# Nanobody substitutions against a PEP-CTERM protein

The target is a putative secreted protein with a PEP-CTERM sorting signal, from Sphaerotilaceae.

Target sequence: MKFSKTLICAALLGLGAQAQAAQYLGATGTGVTVADLSSPGLLGFDLDFAQRSQVSLSFAIEAQDLAPGALSFNALVRNLSGLGFEGVSLRLDGARFALPAGSLATDGFQAVAQSGHGVDRLWAKFSEPGLTTEFYIGNPLASVGARDWTLDLSGQQVGDTFRITVAVPEPGTYALMLAGLAAVGFVARRRKPF

Starting nanobody, numbered sequentially along the chain: QVQLQESGGGLVQTGGSLRLSCKASGRTFNISSVAWSRQAPGKQREFVASILIRYGVTYYSGSVKGRFTVSRDNAKETVYLQMNDLKPEDSAVYYCAAKDLERVGGRYVSDYYWGRGTQVTVSS

Folding the sequences together gives this model.
């Protein structure tokens, strides 16, 4: 008696259950616990920092991700270190942010003192003494008026990868990093007279 | 759907101690954090201390660090603020607040809940 499994394989290929967002390939980093809580069109992550460090999340692009506005990102960044965070930064590699910008917020017990974003990065600096227990990138809380960060993958192809790196720097390092970015921008402006 | 009740406030001399309690009732399963804040007359409300319920991790403002301790008793659904070496500038109404988080698909549903406050008065 012969059982044909060909029809079963075709039916399984038609389910599309794994095509809900870009394929998560894993994380690299020390002292960060990562939970992938993504849903259709949304990369959603919990990032639990046991120490000040960074984590890089890697993704493979799927066909549905290439449509304009198709893919967004949010994260809940949780401070488990027992120390204050001075701030949080995020960098994209192989992707850009689409407009309009997403939201940045704290758990409501402390304020964001300053924040900014560019085409491939965002950052926030917290009020001193930086006692934020949770920081929200995008709208992981479904708050009225808040928005996820939409990703722009134009110029990419199915199977290409991109990375999202979230960092919580050591005290004082954040200020040096911001000063370095300003100095580079100042020098670049002077050296680009074209 | 979460109710918070503070207790343990009162009048105390400089250098004395008090323990505040924040008892939670209702649908408390999803409480993720509890924070203490305080407000003196004519001043803005300020953060005092907090605890991440699941993890037991605590945070303190600089003005109270080393003098105040947050703890919890899960069986009683209560968070405590132990206040030692009290100073006149610690006089305020102390509030507890809770945040819940419930995972729904790719997001959380979250609300904040506040107690009514308890008065702490530290005499010179």
């Amino acid at each position: 008696m012969k059982f044909s499994k060909t029809l079963i394989c075709a039916a399984l290929l038609g389910l599309g259950a794994q095509a809900q967002a870009a394929q998560y390939l894993g994380a690299t980093g020390t002292g960060v616990t990562v939970a992938d809580l993504s849903s259709p069109g949304l990369l959603g992550f919990d990032l639990d920092f046991a120490q000040r460090s960074q984590v890089s999340l890697s993704f493979a692009i799927e066909a549905q991700d290439l449509a304009p506005g198709a893919l967004s990102f949010n994260a809940l960044v949780r401070n488990l270190s027992g120390l204050g965070f001075e701030g949080v930064s995020l960098r994209l590699d192989g992707a850009r942010f689409a407009l309009p910008a997403g939201s940045l917020a704290t758990d409501g017990f402390q304020a964001v003192a300053q924040s900014g974003h560019g085409v491939d990065r965002l950052w926030a600096k917290f009020s001193e003494p930086g006692l934020t227990t949770e920081f929200y990138i995008g709208n992981p809380l479904a708050s009225v008026g808040a928005r996820d960060w939409t990703l722009d993958l134009s110029g990419q192809q199915v199977g290409d990868t991109f990375r999202i790196t979230v960092a919580v720097p050591e005290p004082g390092t954040y200020a040096l990093m911001l000063a370095g970015l300003a100095a580079v921008g100042f020098v670049a402006r002077r050296r680009k007279p074209f | 759907q979460v109710q918070l009740q503070e207790s343990g406030g009162g009048l105390v001399q400089t250098g004395g101690s008090l323990r505040l309690s924040c008892k939670a009732s209702g649908r408390t399963f999803n409480i993720s954090s509890v924070a203490w804040s305080r407000q003196a007359p004519g001043k803005q409300r300020e953060f005092v201390a907090s605890i991440l319920i699941r993890y037991g991790v605590t945070y303190y403002s600089g003005s109270v660090k080393g003098r105040f301790t947050v703890s919890r008793d899960n069986a009683k659904e209560t968070v405590y603020l132990q206040m030692n070496d009290l100073k006149p500038e610690d006089s305020a109404v102390y509030y507890c607040a809770a945040k819940d988080l419930e995972r729904v698909g790719g997001r959380y549903v979250s609300d904040y809940y506040w107690g009514r406050g308890t008065q702490v008065t530290v005499s010179s």

Every structure and outcome here reflects a computed view of the interface, not a laboratory measurement.

## 1. Positions 52 and 110

The mutant with tryptophan in place of Leu52 and arginine in place of Ser110 shows a large predicted loss in affinity against the starting nanobody, our first template. In CDR2, Leu52 packs against the target's Arg78 and Thr133. Tryptophan keeps Arg78 but trades Thr133 for Leu80 and Glu134, while the binder's Tyr55 loses its hydrogen bond and packing with Arg78. In CDR3, arginine simply rests on the target's Leu141, as serine does. The larger side chains may disturb the fit, but neither can be blamed alone.

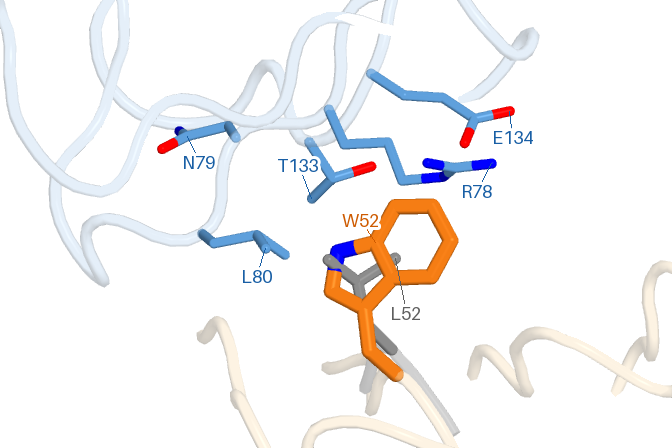
Tryptophan in place of Leu52 near the target's Arg78, Leu80, Thr133 and Glu134, with the old side chain gray, the new one orange and target residues blue. Only one of the repeated predictions is pictured each time, with dashes for its possible hydrogen bonds; the text goes by what most predictions agree on, which may be fewer bonds.

## 2. Positions 32 and 110

When alanine in place of Ser32 and lysine in place of Ser110 enter the template, predicted binding is greatly weakened. Ser32, in CDR1, only grazes the target's Glu134, and Ser110 lies against its Leu141. The mutant cannot be placed reliably on the target, so the cause stays open.

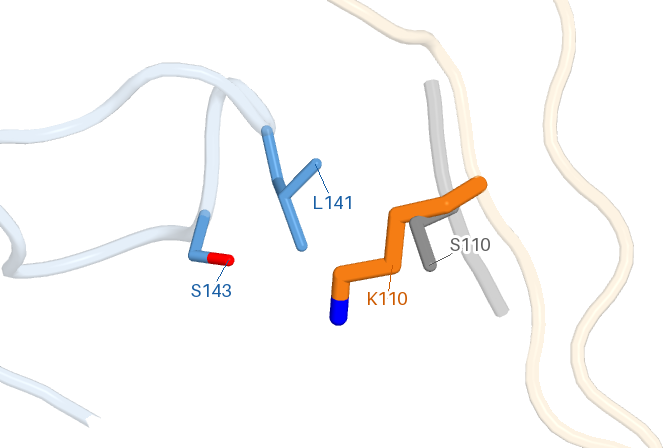
Lysine in place of Ser110, with the target's Leu141 and Ser143.

## 3. Position 52

For predicted binding, valine in place of Leu52 is strongly detrimental. Valine touches the target's Thr133 and Leu80 but gives up Arg78. The binder's Tyr55 also lets go of Arg78, and its Arg103 loses a hydrogen bond to the target's Leu37 backbone. The shorter, branched side chain probably fills this site too poorly to support its neighbors.

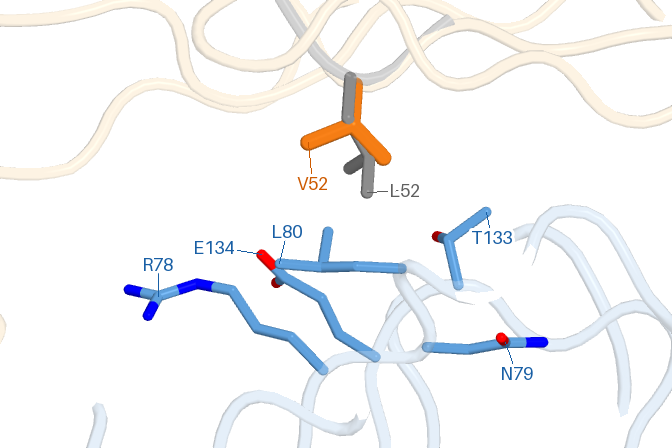
Valine in place of Leu52, with the target's Arg78, Leu80 and Thr133.

## 4. Positions 59 and 107

With lysine in place of Tyr59 and tyrosine in place of Arg107, the modelled hold on the target loosens sharply. Tyr59, in CDR2, hydrogen-bonds to the side chain and backbone of the target's Asn79 and packs on Asn79, Gly82 and Thr133. Lysine keeps only Thr133 and bonds to the Leu83 backbone instead.

In CDR3, Arg107 forms a salt bridge with the target's Asp148 and a hydrogen bond to its Asn139 backbone. Tyrosine packs nearby but offers Asp148 only an uncharged hydrogen bond. The binder shifts, and its Asp100 and Val109 meet the target's Lys5, apparently without making up the loss.

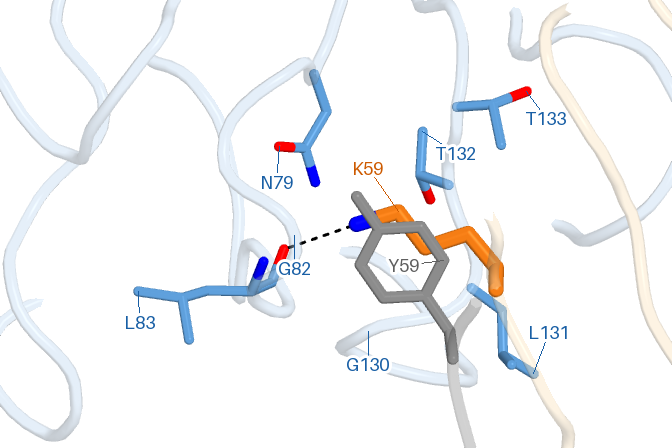
Lysine in place of Tyr59, with the target's Asn79, Gly82, Leu83 and Thr133.

## 5. Positions 106 and 110

Should tyrosine in place of Gly106 and arginine in place of Ser110 be adopted, the target is expected to be held more tightly. Gly106, in CDR3, barely reaches the target, whereas tyrosine lies against its Ser38 and Ser39. Arg110 keeps the contact with the target's Leu141 and now both packs on and hydrogen-bonds to its Tyr136.

The binder's Lys99 exchanges its own bond to Tyr136 for a salt bridge with the target's Asp107. In CDR2, Leu52 loses its packing on the target's Thr133, and Tyr55 its hydrogen bond to Arg78. The CDR3 gains seem to outweigh these losses, though the two substitutions cannot be credited separately. This mutant becomes the template.

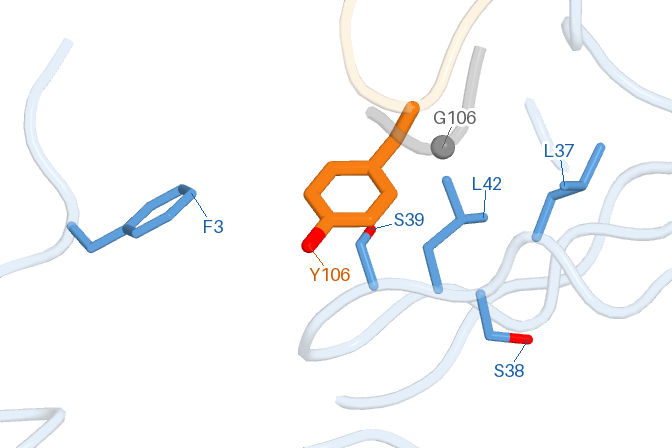
Tyrosine in place of Gly106, with the target's Leu37, Ser38, Ser39 and Leu42.

## 6. Positions 55 and 107

The mutant with alanine in place of Tyr55 and glutamine in place of Arg107 suffers a large loss in computed affinity. In the template, Tyr55 covers the target's Arg78 and Leu80, and Arg107 pairs with its Asp148. No dependable complex emerges. Removing a ring and a charge together could weaken both loops.

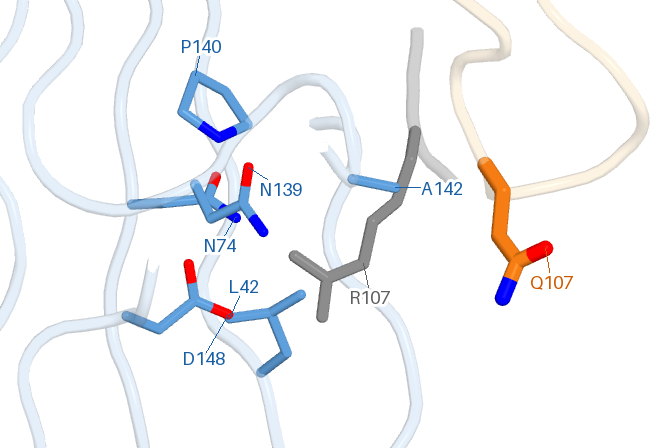
Glutamine in place of Arg107, with the target's Asn139, Pro140, Ala142 and Asp148.

## 7. Position 59

Once aspartate in place of Tyr59 is introduced, modelled binding is much weaker. The template's tyrosine hydrogen-bonds to the target's Asn79 and Gly82 backbone and packs on both, as well as Thr133. The mutant has no convincing binding position. A short, charged side chain probably cannot replace the ring's surface and reach.

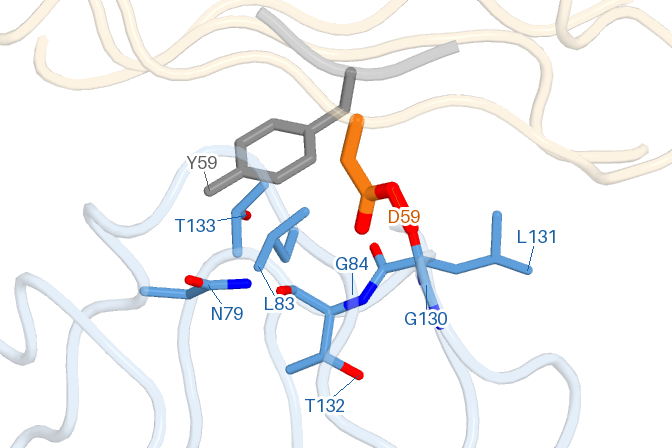
Aspartate in place of Tyr59, with the target's Asn79, Leu83 and Thr133.

## 8. Position 52

For predicted binding, tryptophan in place of Leu52 is beneficial. In this template, leucine merely brushes the target. Tryptophan spreads across the target's Arg78, Leu80, Thr133 and Glu134 and hydrogen-bonds to its Asn79 backbone. The broad ring and its NH donor appear to suit this partly polar surface, and the mutant becomes the template.

It differs from mutant 1 only in having tyrosine at 106, so a substitution in CDR3 can change how the same CDR2 fares.

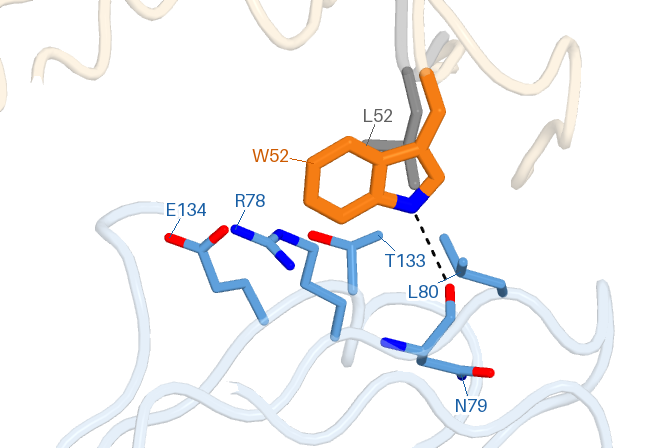
Tryptophan in place of Leu52, with the target's Arg78, Asn79, Leu80, Thr133 and Glu134.

## 9. Positions 107 and 112

With lysine in place of Arg107 and phenylalanine in place of Tyr112, the predicted grip slackens greatly. Yet lysine keeps arginine's contacts with the target's Asn139, Pro140, Ala142 and Asp148. In CDR3, Tyr112 hardly meets the target, while phenylalanine packs on its Phe109, and the binder's Arg110 gains packing on the target's Tyr136. The contacts do not explain this loss.

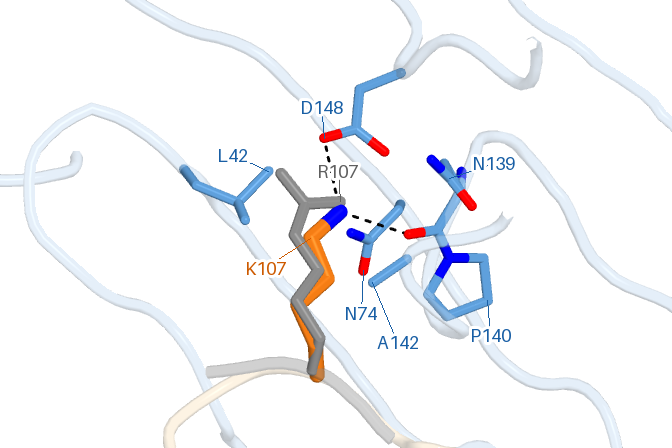
Lysine in place of Arg107, with the target's Asn139, Pro140, Ala142 and Asp148.

## 10. Position 106

Should serine in place of Tyr106 be adopted, the target is predicted to be held about equally tightly. Tyrosine packs on the target's Ser39, whereas serine only skims Ser39 and Leu42. Elsewhere, the binder's Ser37 gains contact with the target's Phe109. The ring seems dispensable, so the contrast between mutants 1 and 8 may owe more to removing a flexible glycine. The template keeps Tyr106.

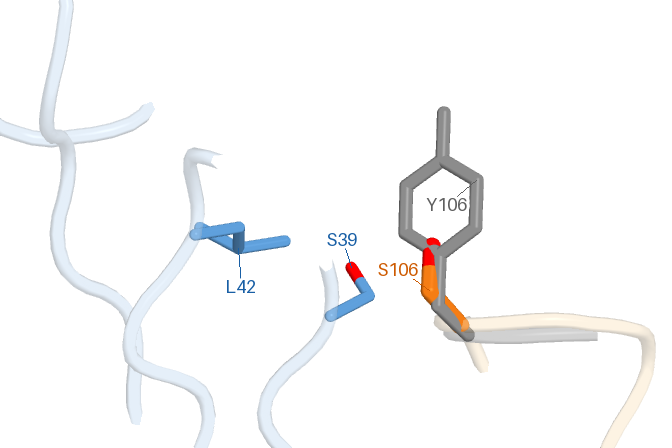
Serine in place of Tyr106, with the target's Ser39 and Leu42.

## 11. Positions 59 and 112

The mutant with aspartate in place of Tyr59 and proline in place of Tyr112 shows a steep drop in predicted affinity. Tyr59 bonds to the target's Asn79 and Gly82, while Tyr112 only grazes its Asp107 and Gly108. The mutant's placement is uncertain. Aspartate alone does similar damage in mutant 7, so proline's share is unknown.

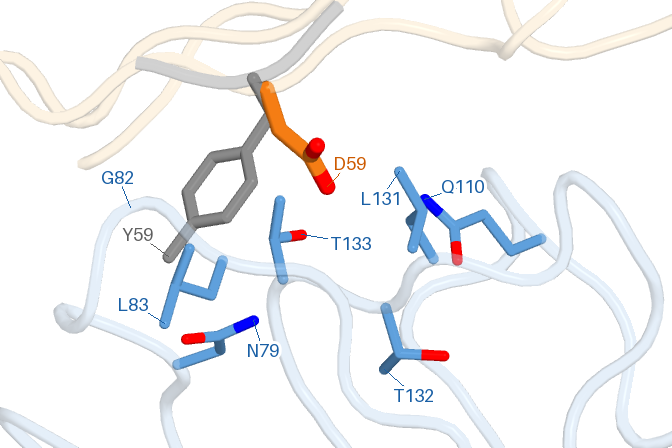
Aspartate in place of Tyr59, with the target's Asn79, Gly82 and Thr133.

## 12. Positions 55 and 110

When leucine in place of Tyr55 and glutamine in place of Arg110 are introduced, computed binding is severely weakened. The template's Tyr55 rests on the target's Leu80, and Arg110 links its Tyr136 and Leu141. No trustworthy arrangement is found for the mutant, and either substitution could be responsible.

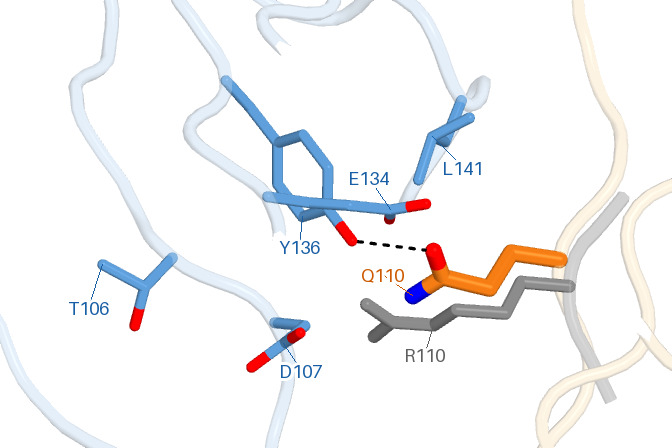
Glutamine in place of Arg110, with the target's Asp107, Tyr136 and Leu141.

## 13. Position 52

For modelled binding, histidine in place of Trp52 is highly detrimental. Of tryptophan's partners on the target, only Leu80 remains, and the bond to the Asn79 backbone is gone. The binder's Tyr59 also loses its bond to the target's Gly82. An aromatic ring with an NH is apparently not enough without tryptophan's size.

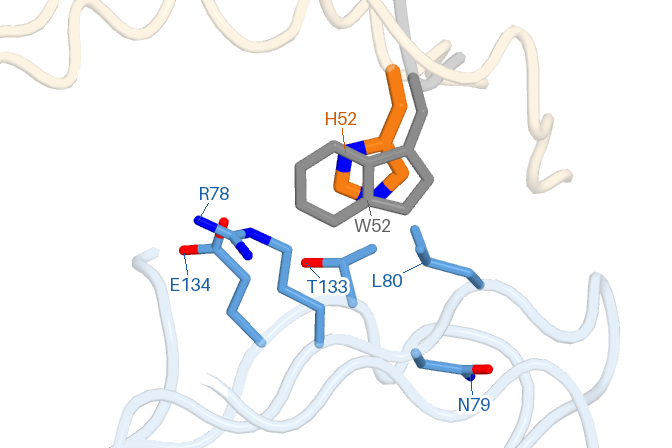
Histidine in place of Trp52, with the target's Arg78, Asn79, Leu80, Thr133 and Glu134.

## 14. Position 110

With valine in place of Arg110, the predicted hold loosens. Valine still packs on the target's Leu141 but cannot hydrogen-bond to its Tyr136. This single substitution suggests that arginine's long reach and polar tip contribute in this template.

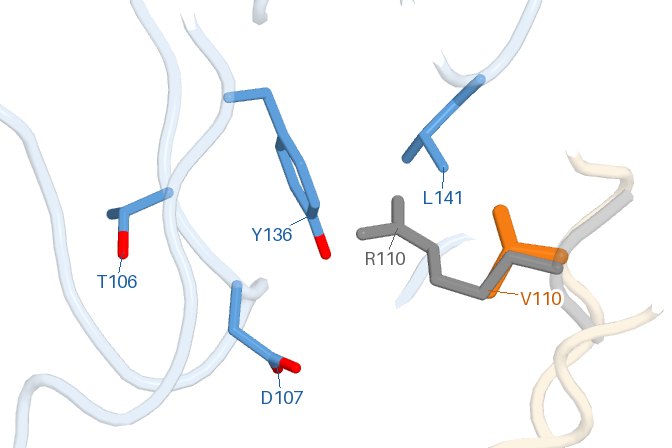
Valine in place of Arg110, with the target's Tyr136 and Leu141.

## 15. Positions 54 and 107

Should tryptophan in place of Arg54 and lysine in place of Arg107 be adopted, the target is expected to be held far more weakly. Arg54, in CDR2, has no lasting target contact, while Arg107 binds the target's Asn139 backbone and Asp148. The mutant yields no reliable complex. Lysine at 107 also appears in mutant 9, which casts suspicion on it, but it is never tested alone.

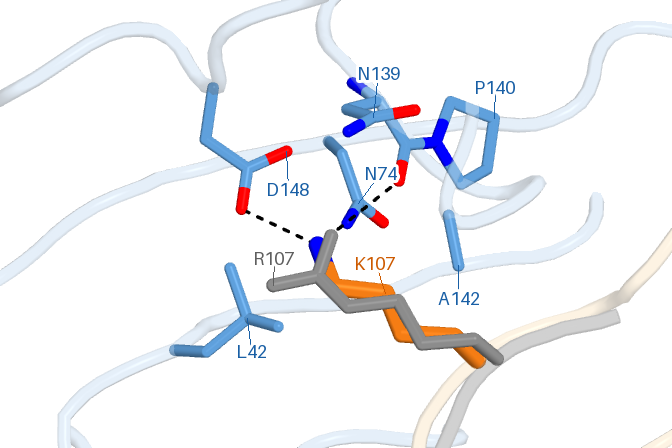
Lysine in place of Arg107, with the target's Asn139, Pro140, Ala142 and Asp148.

## The resulting design

The best design is mutant 8, carrying Trp52, Tyr106 and Arg110. Its interface is modelled with confidence, and its predicted binding is far better than the starting nanobody's.

Final sequence: QVQLQESGGGLVQTGGSLRLSCKASGRTFNISSVAWSRQAPGKQREFVASIWIRYGVTYYSGSVKGRFTVSRDNAKETVYLQMNDLKPEDSAVYYCAAKDLERVGYRYVRDYYWGRGTQVTVSS

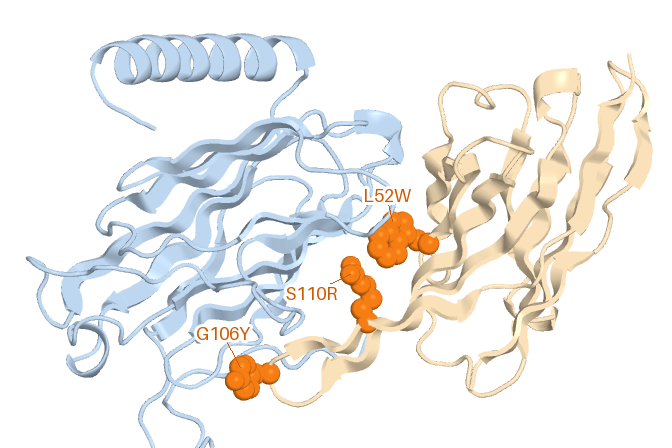
The whole final complex, with the target pale blue, the binder pale orange and the side chains that differ from the start as orange spheres.

## What this target wants

In CDR2, the predictions favor large aromatic side chains that also hydrogen-bond: Tyr59 at the target's Asn79 and Gly82, and Trp52 across its Arg78, Leu80, Thr133 and Glu134. Tryptophan helps with the revised CDR3, but fares poorly alongside Gly106 and Arg110.

In CDR3, they favor long, positive side chains, with Arg110 at the target's Tyr136 and, on less direct evidence, Arg107 at its Asp148. Position 106 accepts tyrosine or serine.

Other contacts persist untested. The binder's Lys99 pairs with the target's Asp107 and Glu134, Arg103 holds Leu37, and Tyr108 bonds to Asp46 and Pro140. The binder's Ala35, Phe47 and Trp114 give the target's Phe109 a hydrophobic surround.

The predictions argue against valine or histidine at 52, aspartate at 59 and valine at 110. They also counsel keeping Tyr55 and Arg107, although these are only ever replaced alongside another substitution.